# Shaping an antibody interface against a DUF2397 protein

The target is a DUF2397 family protein from Bacillota, possibly a single domain of it: MKINEKLTKPITEVNYLRAENVDRYRVIIRFFYEQYEKIQYWLYKEDVFEAMIQTGLFPDYTLDQCQSDLSSLTEWKNLIAIQDTSKVTSIEEFKNRKYRYQLSEYTIEIERMTLKLENLQVEGASLEPTLLERIQYQIMCIETLQDASMEEIHTWWKDLNANFIRLNQNYQDYIRTLNNAKAEEMMKTESFLLFKDTFNKTGYRHH

The starting antibody Fv, numbered sequentially along each chain, is: VH: EVQLVESGGGLVKPGGSLKLSCTASGFTFSKHAMSWVRQTPEKRLEWVAFITSIRGDTYYPDTVKGRFTISRDNAENTLYLQMSSLKSEDTAIYYCARVRNMVMDYWGLGTTLTVSS VL: DIQMTQSPSSLSASLGGRVTITCKASQDVSKYLAWYQHKPGKGPRLLIHYYYKLQPGIPSRFSGSGSGRDYSFSISNLEPEDVATYYCLQYYFLNSFGAGTKLELK

Predicted starting complex, target first:
Amino acid sequence: MKINEKLTKPITEVNYLRAENVDRYRVIIRFFYEQYEKIQYWLYKEDVFEAMIQTGLFPDYTLDQCQSDLSSLTEWKNLIAIQDTSKVTSIEEFKNRKYRYQLSEYTIEIERMTLKLENLQVEGASLEPTLLERIQYQIMCIETLQDASMEEIHTWWKDLNANFIRLNQNYQDYIRTLNNAKAEEMMKTESFLLFKDTFNKTGYRHH
Amino acid sequence: EVQLVESGGGLVKPGGSLKLSCTASGFTFSKHAMSWVRQTPEKRLEWVAFITSIRGDTYYPDTVKGRFTISRDNAENTLYLQMSSLKSEDTAIYYCARVRNMVMDYWGLGTTLTVSS
Amino acid sequence: DIQMTQSPSSLSASLGGRVTITCKASQDVSKYLAWYQHKPGKGPRLLIHYYYKLQPGIPSRFSGSGSGRDYSFSISNLEPEDVATYYCLQYYFLNSFGAGTKLELK
């Protein structure tokens, strides 16, 4: 086992997961994360407040509470706050200096982890009956991507690769659990070999 | 302007056969995968066939597999759906659709098939 | 096969209002989720692909969100032209549509 200072460093960005108002903090972070995935990196307090109200989970939620929550998340390094450089037009706007917020890199990965944890008990260690068919379908869909953006092609590749990794993991787990020699041959199927051949021919490396 | 015009619908008795056509214009037909989708009398949409552009591979749901055959003629810019062993459940409006970026982005107006005694 | 459960089956709402339609997939569809508008006598019209991306020419009052198995579609500032039936479609593996939601204005 390798030991380095990164292994023993505290990760303060997880503090919000155990804080008293964790329910509010987790919803706020989820909102930032959903906007982050839509390429909306910067949000204002008012955007967050509106999102919190629209959940219906916090009927007495106030703008002052929203400001306090954003300040706590900034202190814990979950959010990066930057003051807007635009000129203010009123004394009220001047006193309420505008900040915009985005997720920190650590918090993006923490939210990915919590999403995975939410789904842990849904997946079993078994070979899915249609996973090979899904991979075949995804490979066939490459013909439909001729006008796709680079981002859409990258997404397709990530999803295909994730399913391939799942197939390999499920195949090994299935063999280990059921001791079924028939499943060992699935990784050598014409469909799997065609996947490798098609993938090499498309030149996807430029994503 | 993308246009997809379906034709060949009509009234057929159970067990009968019918061939639908879809003529495409306004885009390079041979570069796009194509689908057939039907709308049942209950207003449900059901995918019934898919064909790729380059390899011509075909896919069907179990409900029509073995009875329906999708094909294309790239020289005539025409998509086909050959239907056989028709059932009353096949009564629907049949739409031809272009596939782009994995999704059906343009559809025709449909042609109606009625299967009844 | 991936089944899509769409709710509600029908909606009635006031002009200028907001509505939300949901679809739940029987398994994770990895955001390969589209929304269609269908009016009688016309072919379905693609509004949104890849769960949130608006097609060219579609007004920004239409929006989509979701992940995994759970997806939502919203129309704000309802206009008379929005009277239609709306369908979700998963295209992660083959194609499966929701049962549809008929939208009417009061």

All structures here, and all verdicts on whether binding rises, falls or holds, come from computation rather than measurement.

## The heavy-chain loops and their light-chain neighbors

What does heavy-chain S53Y do? This CDR-H2 serine hydrogen-bonds to target E143 through both backbone and side chain.

Prediction: Binding is about the same as for the incumbent, the best design so far, so the mutation is not kept. Y53 retains the backbone bond, packs against E143 and bonds to its backbone, while heavy-chain M102 loses target W156. Gains and losses may cancel.

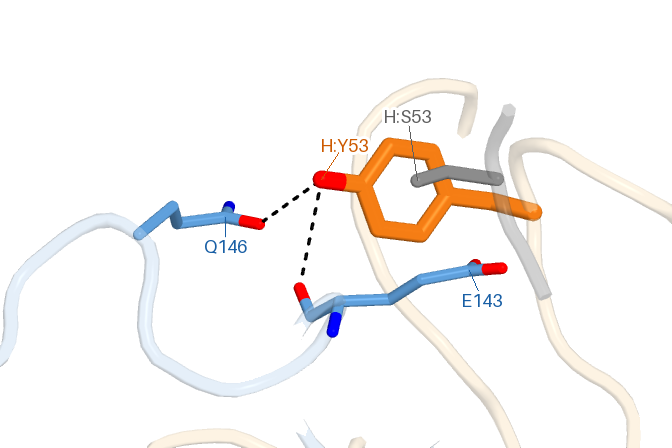
Heavy-chain S53Y beside target E143 and Q146, with the old side chain gray, the new one orange and target residues blue. The close-ups each come from a single predicted structure, whose polar contacts are dashed; some don't hold up in repeat predictions, and the text doesn't count them.

What about heavy-chain R100K? In CDR-H3, R100 lies against target D147 and forms a salt bridge with it.

Prediction: Computed binding holds steady, and the incumbent stays. K100 only grazes target T144 and D147, and neighboring heavy-chain N101 trades a hydrogen bond to target E152 for one to the A148 backbone. The salt bridge appears dispensable here.

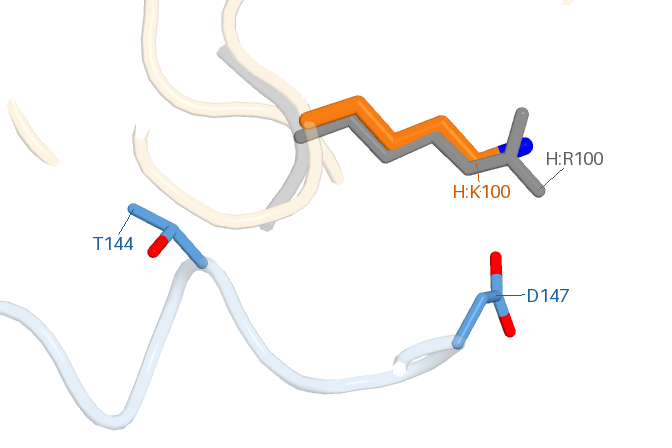
Heavy-chain R100K with target T144 and D147.

How does heavy-chain R55L/R100M fare with light-chain Y32P/F93Y? R55 brushes target E143 and R100 pairs with D147. Y32 packs against and hydrogen-bonds to target D159, while F93 rests on E133, R134 and Y137.

Prediction: The variant is a poorer predicted binder and is dropped. It has no reliable modelled pose. Removing positive charges near acidic residues could hurt, as could a proline in CDR-L1, but no mutation can be singled out.

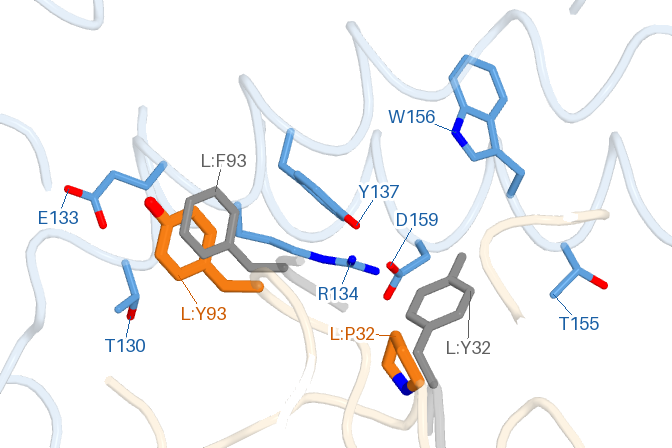
Light-chain F93Y and Y32P with target residues including E133, R134, Y137 and D159.

What follows from heavy-chain T52A? This CDR-H2 threonine sits against target M140 and E143.

Prediction: Computed binding is essentially unchanged, so T52 stays. Alanine still reaches M140 but not E143, suggesting that a small side chain suffices.

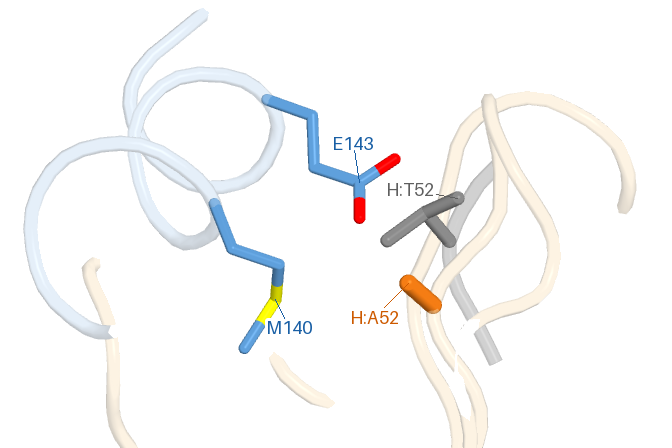
Heavy-chain T52A with target M140 and E143.

What happens with heavy-chain F50G/S53K plus light-chain Y32G/F93W? F50 covers target M140 and S53 bonds to E143. Y32 meets target D159, and F93 lies along E133, R134 and Y137.

Prediction: The combination is predicted to weaken binding and is discarded. The model cannot place it with confidence. Replacing aromatic rings with glycine plausibly costs packing and loosens the loops, though the effects are not separated.

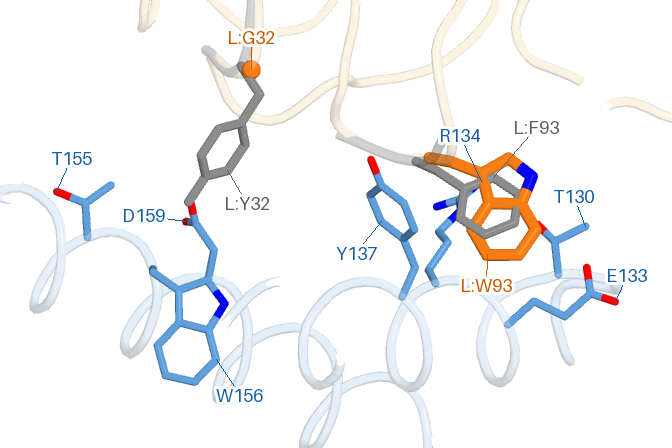
Light-chain F93W and Y32G, laid onto the incumbent's pose, with target residues including Y137 and D159.

## The acidic surface from target E151 to D159

What comes of heavy-chain T52S/D57S with light-chain Y32N/Y50F? T52 touches target M140 and E143, while D57 has no steady partner. Y32 bonds to target D159, and Y50, in CDR-L2, packs against T155.

Prediction: Computed binding goes up, and this variant becomes the incumbent. S52 keeps M140 and hydrogen-bonds to E143, S57 skims M140, and N32 hardly reaches D159. F50 spreads across E151, E152 and T155. Broader ring packing may help, as may shedding a negative charge near an acidic target, but the gain belongs to the set.

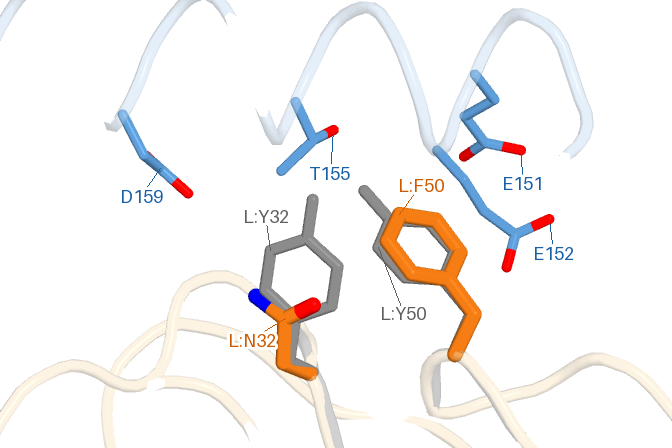
Light-chain Y50F and Y32N with target E151, E152, T155 and D159, the old binder laid onto the new pose.

What does light-chain N32R change? The CDR-L1 asparagine makes only glancing contact with target D159.

Prediction: The mutation is predicted to strengthen binding and is carried forward. R32 forms a salt bridge with D159. Its length and positive charge probably let it engage a carboxylate that asparagine scarcely reaches.

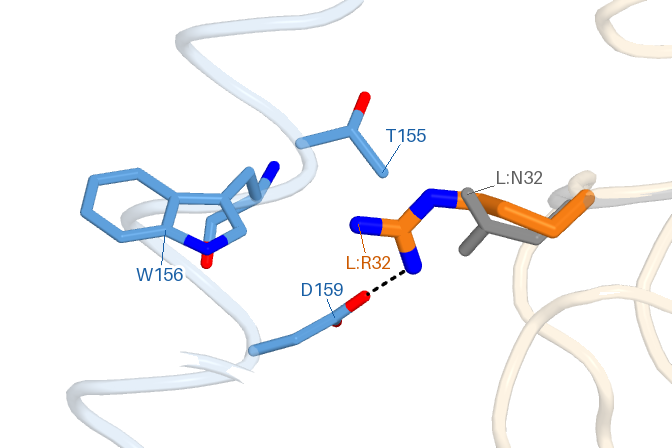
Light-chain N32R with target T155, W156 and D159.

How does heavy-chain K31T/S57W/N101Q behave alongside light-chain F50N? K31 has no steady contact in this incumbent, and S57 skims target M140. N101 bonds to the backbones of target T144 and A148 and packs against D147 and A148. F50 covers target E151, E152 and T155.

Prediction: Computed binding falls sharply, and the incumbent stands. No trustworthy pose emerges. Lengthening N101 might disturb its close fit to the target loop, and N50 gives up the ring, but the cause remains unresolved.

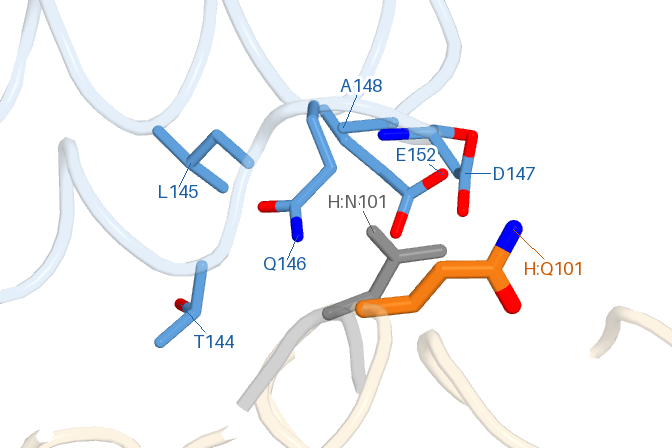
Heavy-chain N101Q, laid onto the incumbent's pose, with target T144 through A148 and E152.

What is the effect of light-chain F50Y alone? This restores the starting tyrosine where phenylalanine packs against target E151, E152 and T155.

Prediction: The variant is a poorer predicted binder, so F50 stays. Y50 keeps the packing and adds a hydrogen bond to T155, so the contacts do not explain the loss. Perhaps the bond fails to repay the cost of stripping water from the hydroxyl.

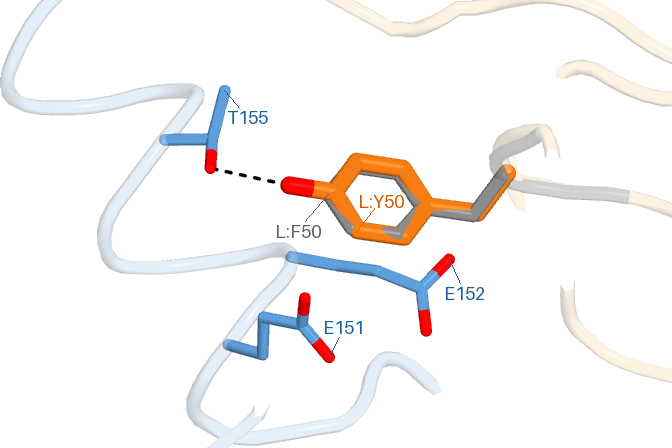
Light-chain F50Y with target E151, E152 and T155, the old binder laid onto the new pose.

## CDR-H3 and CDR-L3 near target Y137 and W156

What does heavy-chain M102V bring? The CDR-H3 methionine currently lies against target Y137, C141 and T144.

Prediction: This is a better predicted binder and the new incumbent. V102 nestles against C141 and W156. Heavy-chain R55 gains a salt bridge to target E143, and heavy-chain K31 and N101 gain hydrogen bonds to Q146. Heavy-chain S53 and I54 lose their backbone bonds to E143, and light-chain K53 loses its bond to target S149. A compact, branched side chain may seat the loop better than flexible methionine.

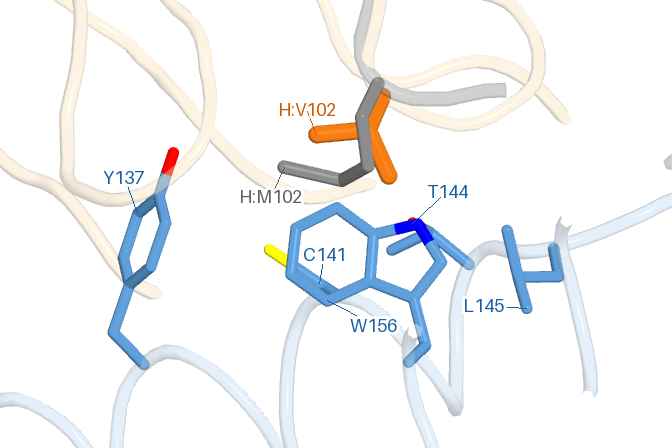
Heavy-chain M102V with target residues including C141 and W156, the old binder laid onto the new pose.

How does heavy-chain K31G/H32R fare with light-chain Y91F/F93Y? The K31 backbone bonds to target Q146, which H32 just brushes. Y91 packs against target W156, and F93 against E133, R134 and Y137.

Prediction: Computed binding drops steeply, and the variant is set aside. Heavy-chain R32 gains a salt bridge to target D147 and Y93 a hydrogen bond to E133. However, F91 and heavy-chain V102 both leave W156, G31 loses the Q146 bond, and heavy-chain N101 loses bonds to Q146 and D147. These losses may outweigh the new polar contacts.

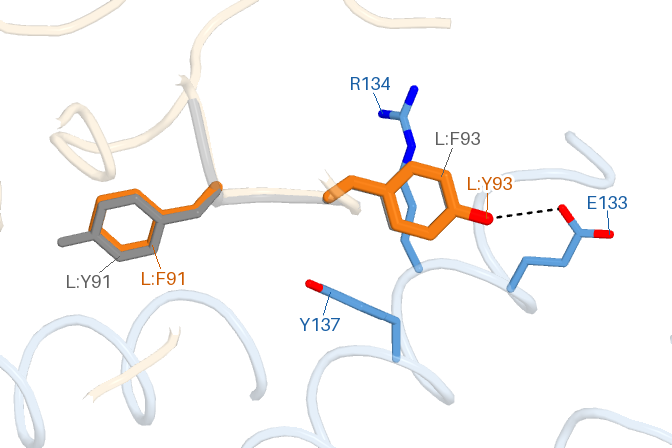
Light-chain F93Y and Y91F with target E133, R134 and Y137, the old binder laid onto the new pose.

What about light-chain Y92F? This CDR-L3 tyrosine now rests on target D159.

Prediction: Computed binding is preserved, and the incumbent remains. F92 packs in the same way, so the hydroxyl seems to add little.

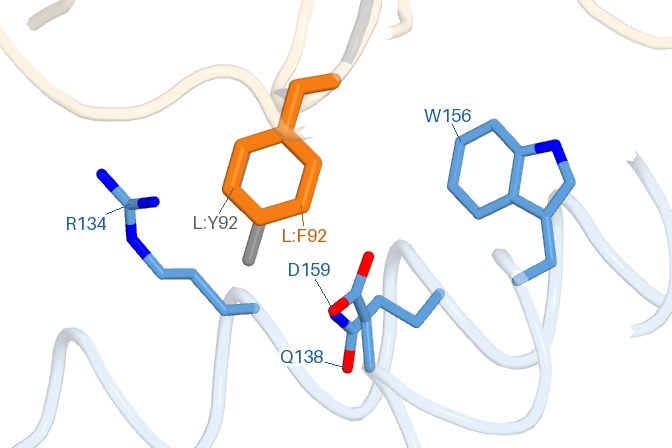
Light-chain Y92F with target residues including W156 and D159, the old binder laid onto the new pose.

## Across the heavy-chain and light-chain contacts

What happens with light-chain S30L? This CDR-L1 serine hydrogen-bonds to target D159.

Prediction: The mutation is predicted to weaken binding greatly and is not kept. The variant's pose is uncertain. Leucine cannot make the serine's side-chain bond, and its nonpolar bulk probably suits the neighboring carboxylate poorly.

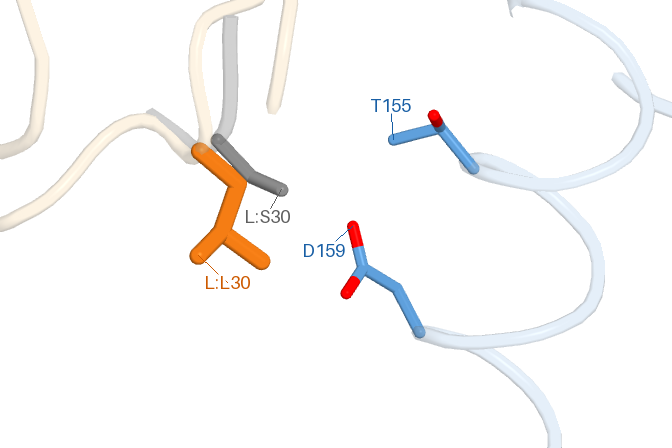
Light-chain S30L, laid onto the incumbent's pose, with target T155 and D159.

What results from heavy-chain I54L/G56N/V102M with light-chain F50Y? I54 packs against target E143, and G56 has no steady contact. V102 meets target C141 and W156, while F50 covers E151, E152 and T155.

Prediction: This is a much poorer predicted binder, and it is dropped. L54 only grazes E143, N56 finds no partner, M102 misses W156, and Y50 bonds to T155. Heavy-chain R55 also loses its salt bridge. Methionine at 102 and tyrosine at 50 are each disfavored in single comparisons, so both likely contribute.

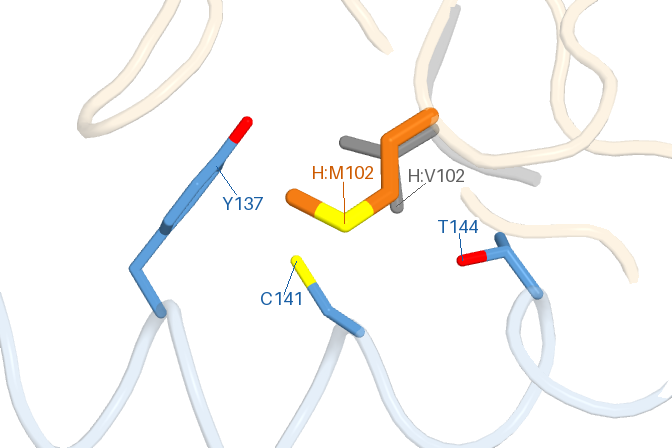
Heavy-chain V102M with target Y137, C141 and T144, the old binder laid onto the new pose.

What does light-chain F93W do by itself? The phenylalanine lies along target E133, R134 and Y137.

Prediction: Computed binding stays level, and F93 is retained. Tryptophan covers the same residues, suggesting room for a larger ring but no reward for it. It is therefore unlikely to explain the earlier loss in the variant with the glycines.

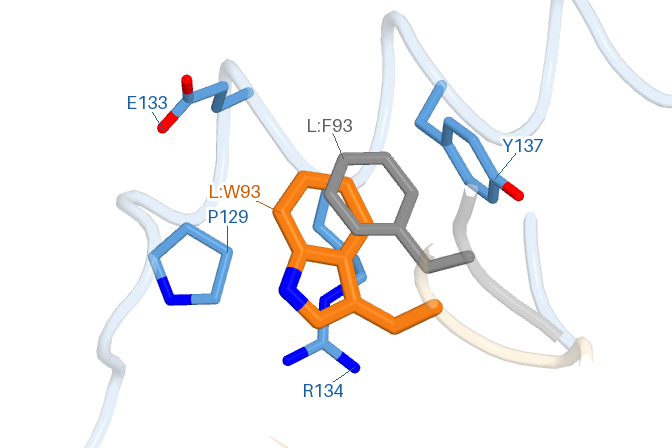
Light-chain F93W with target P129, E133, R134 and Y137.

How does heavy-chain S52K fare with light-chain R32Y/F50L/L94M? S52 touches target M140. R32 pairs with target D159 and lies against W156, F50 covers E151, E152 and T155, and L94 packs against Y137 and bonds to it through the backbone.

Prediction: Computed binding goes far down, leaving the incumbent in place. The variant cannot be docked convincingly. Losing the D159 salt bridge is one plausible cause, and crowding by K52 another, but neither is isolated.

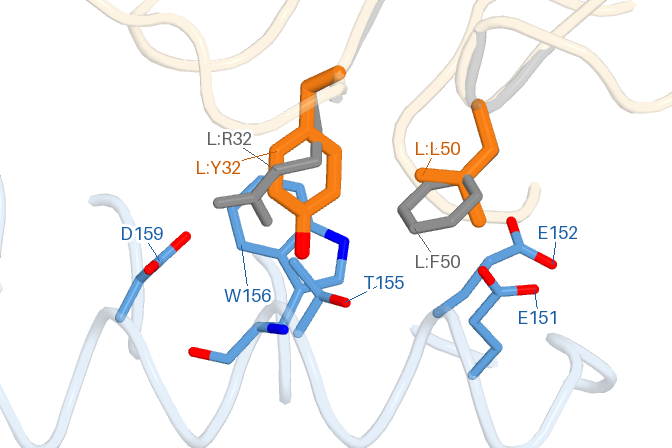
Light-chain R32Y and F50L, laid onto the incumbent's pose, with target E151, E152, T155, W156 and D159.

What does heavy-chain R100K do in the present incumbent? R100 still forms a salt bridge with target D147.

Prediction: Computed binding is again about the same, and R100 stays. This time lysine keeps the bridge. With similar outcomes whether or not it forms, the bridge seems a modest contributor.

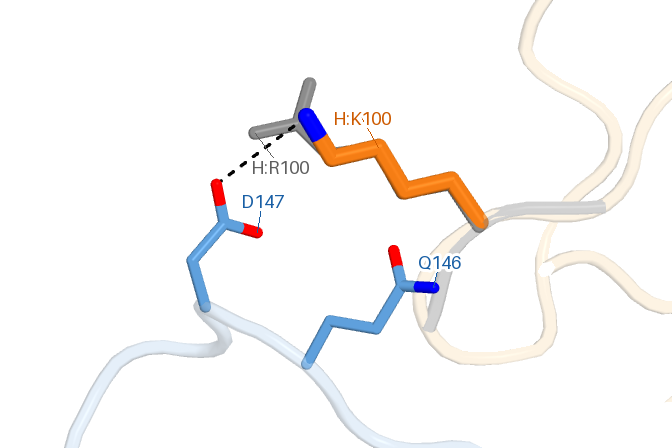
Heavy-chain R100K with target Q146 and D147, the old binder laid onto the new pose.

## What this target wants

The best design carries heavy-chain T52S/D57S/M102V and light-chain Y32R/Y50F. It is a far better predicted binder than the start, with a moderately confident modelled interface.

Its sequence is: VH: EVQLVESGGGLVKPGGSLKLSCTASGFTFSKHAMSWVRQTPEKRLEWVAFISSIRGSTYYPDTVKGRFTISRDNAENTLYLQMSSLKSEDTAIYYCARVRNVVMDYWGLGTTLTVSS VL: DIQMTQSPSSLSASLGGRVTITCKASQDVSKRLAWYQHKPGKGPRLLIHFYYKLQPGIPSRFSGSGSGRDYSFSISNLEPEDVATYYCLQYYFLNSFGAGTKLELK

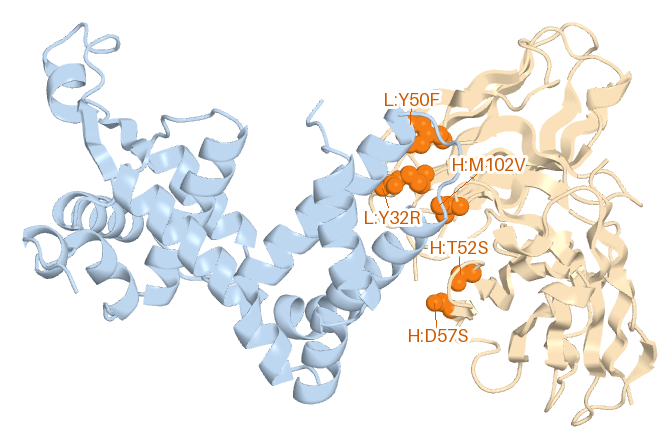
The whole final complex, with the target pale blue, the binder pale orange and side chains that differ from the start as orange spheres.

The predictions most clearly favor a small hydrogen-bonding residue at light-chain 30 and arginine at light-chain 32, both facing target D159. They also prefer phenylalanine to tyrosine at light-chain 50, over target E151, E152 and T155, and valine to methionine at heavy-chain 102, against target C141 and W156.

Other contacts look worth preserving, although they are not tested singly. Light-chain Y91 packs against target W156 and L94 against Y137. Heavy-chain F50 and Y59 cover target M140, R55 pairs with E143, and N101 grips the loop from Q146 to A148.

There is more freedom at light-chain 92 and 93, where alternative aromatic rings are tolerated, at heavy-chain 52, where small residues serve, and at heavy-chain 100, which accepts arginine or lysine.

The predictions argue against nonpolar bulk at light-chain 30 and against adding polar contacts at the expense of packing around target W156. An extra hydrogen bond or salt bridge does not by itself make a better predicted binder.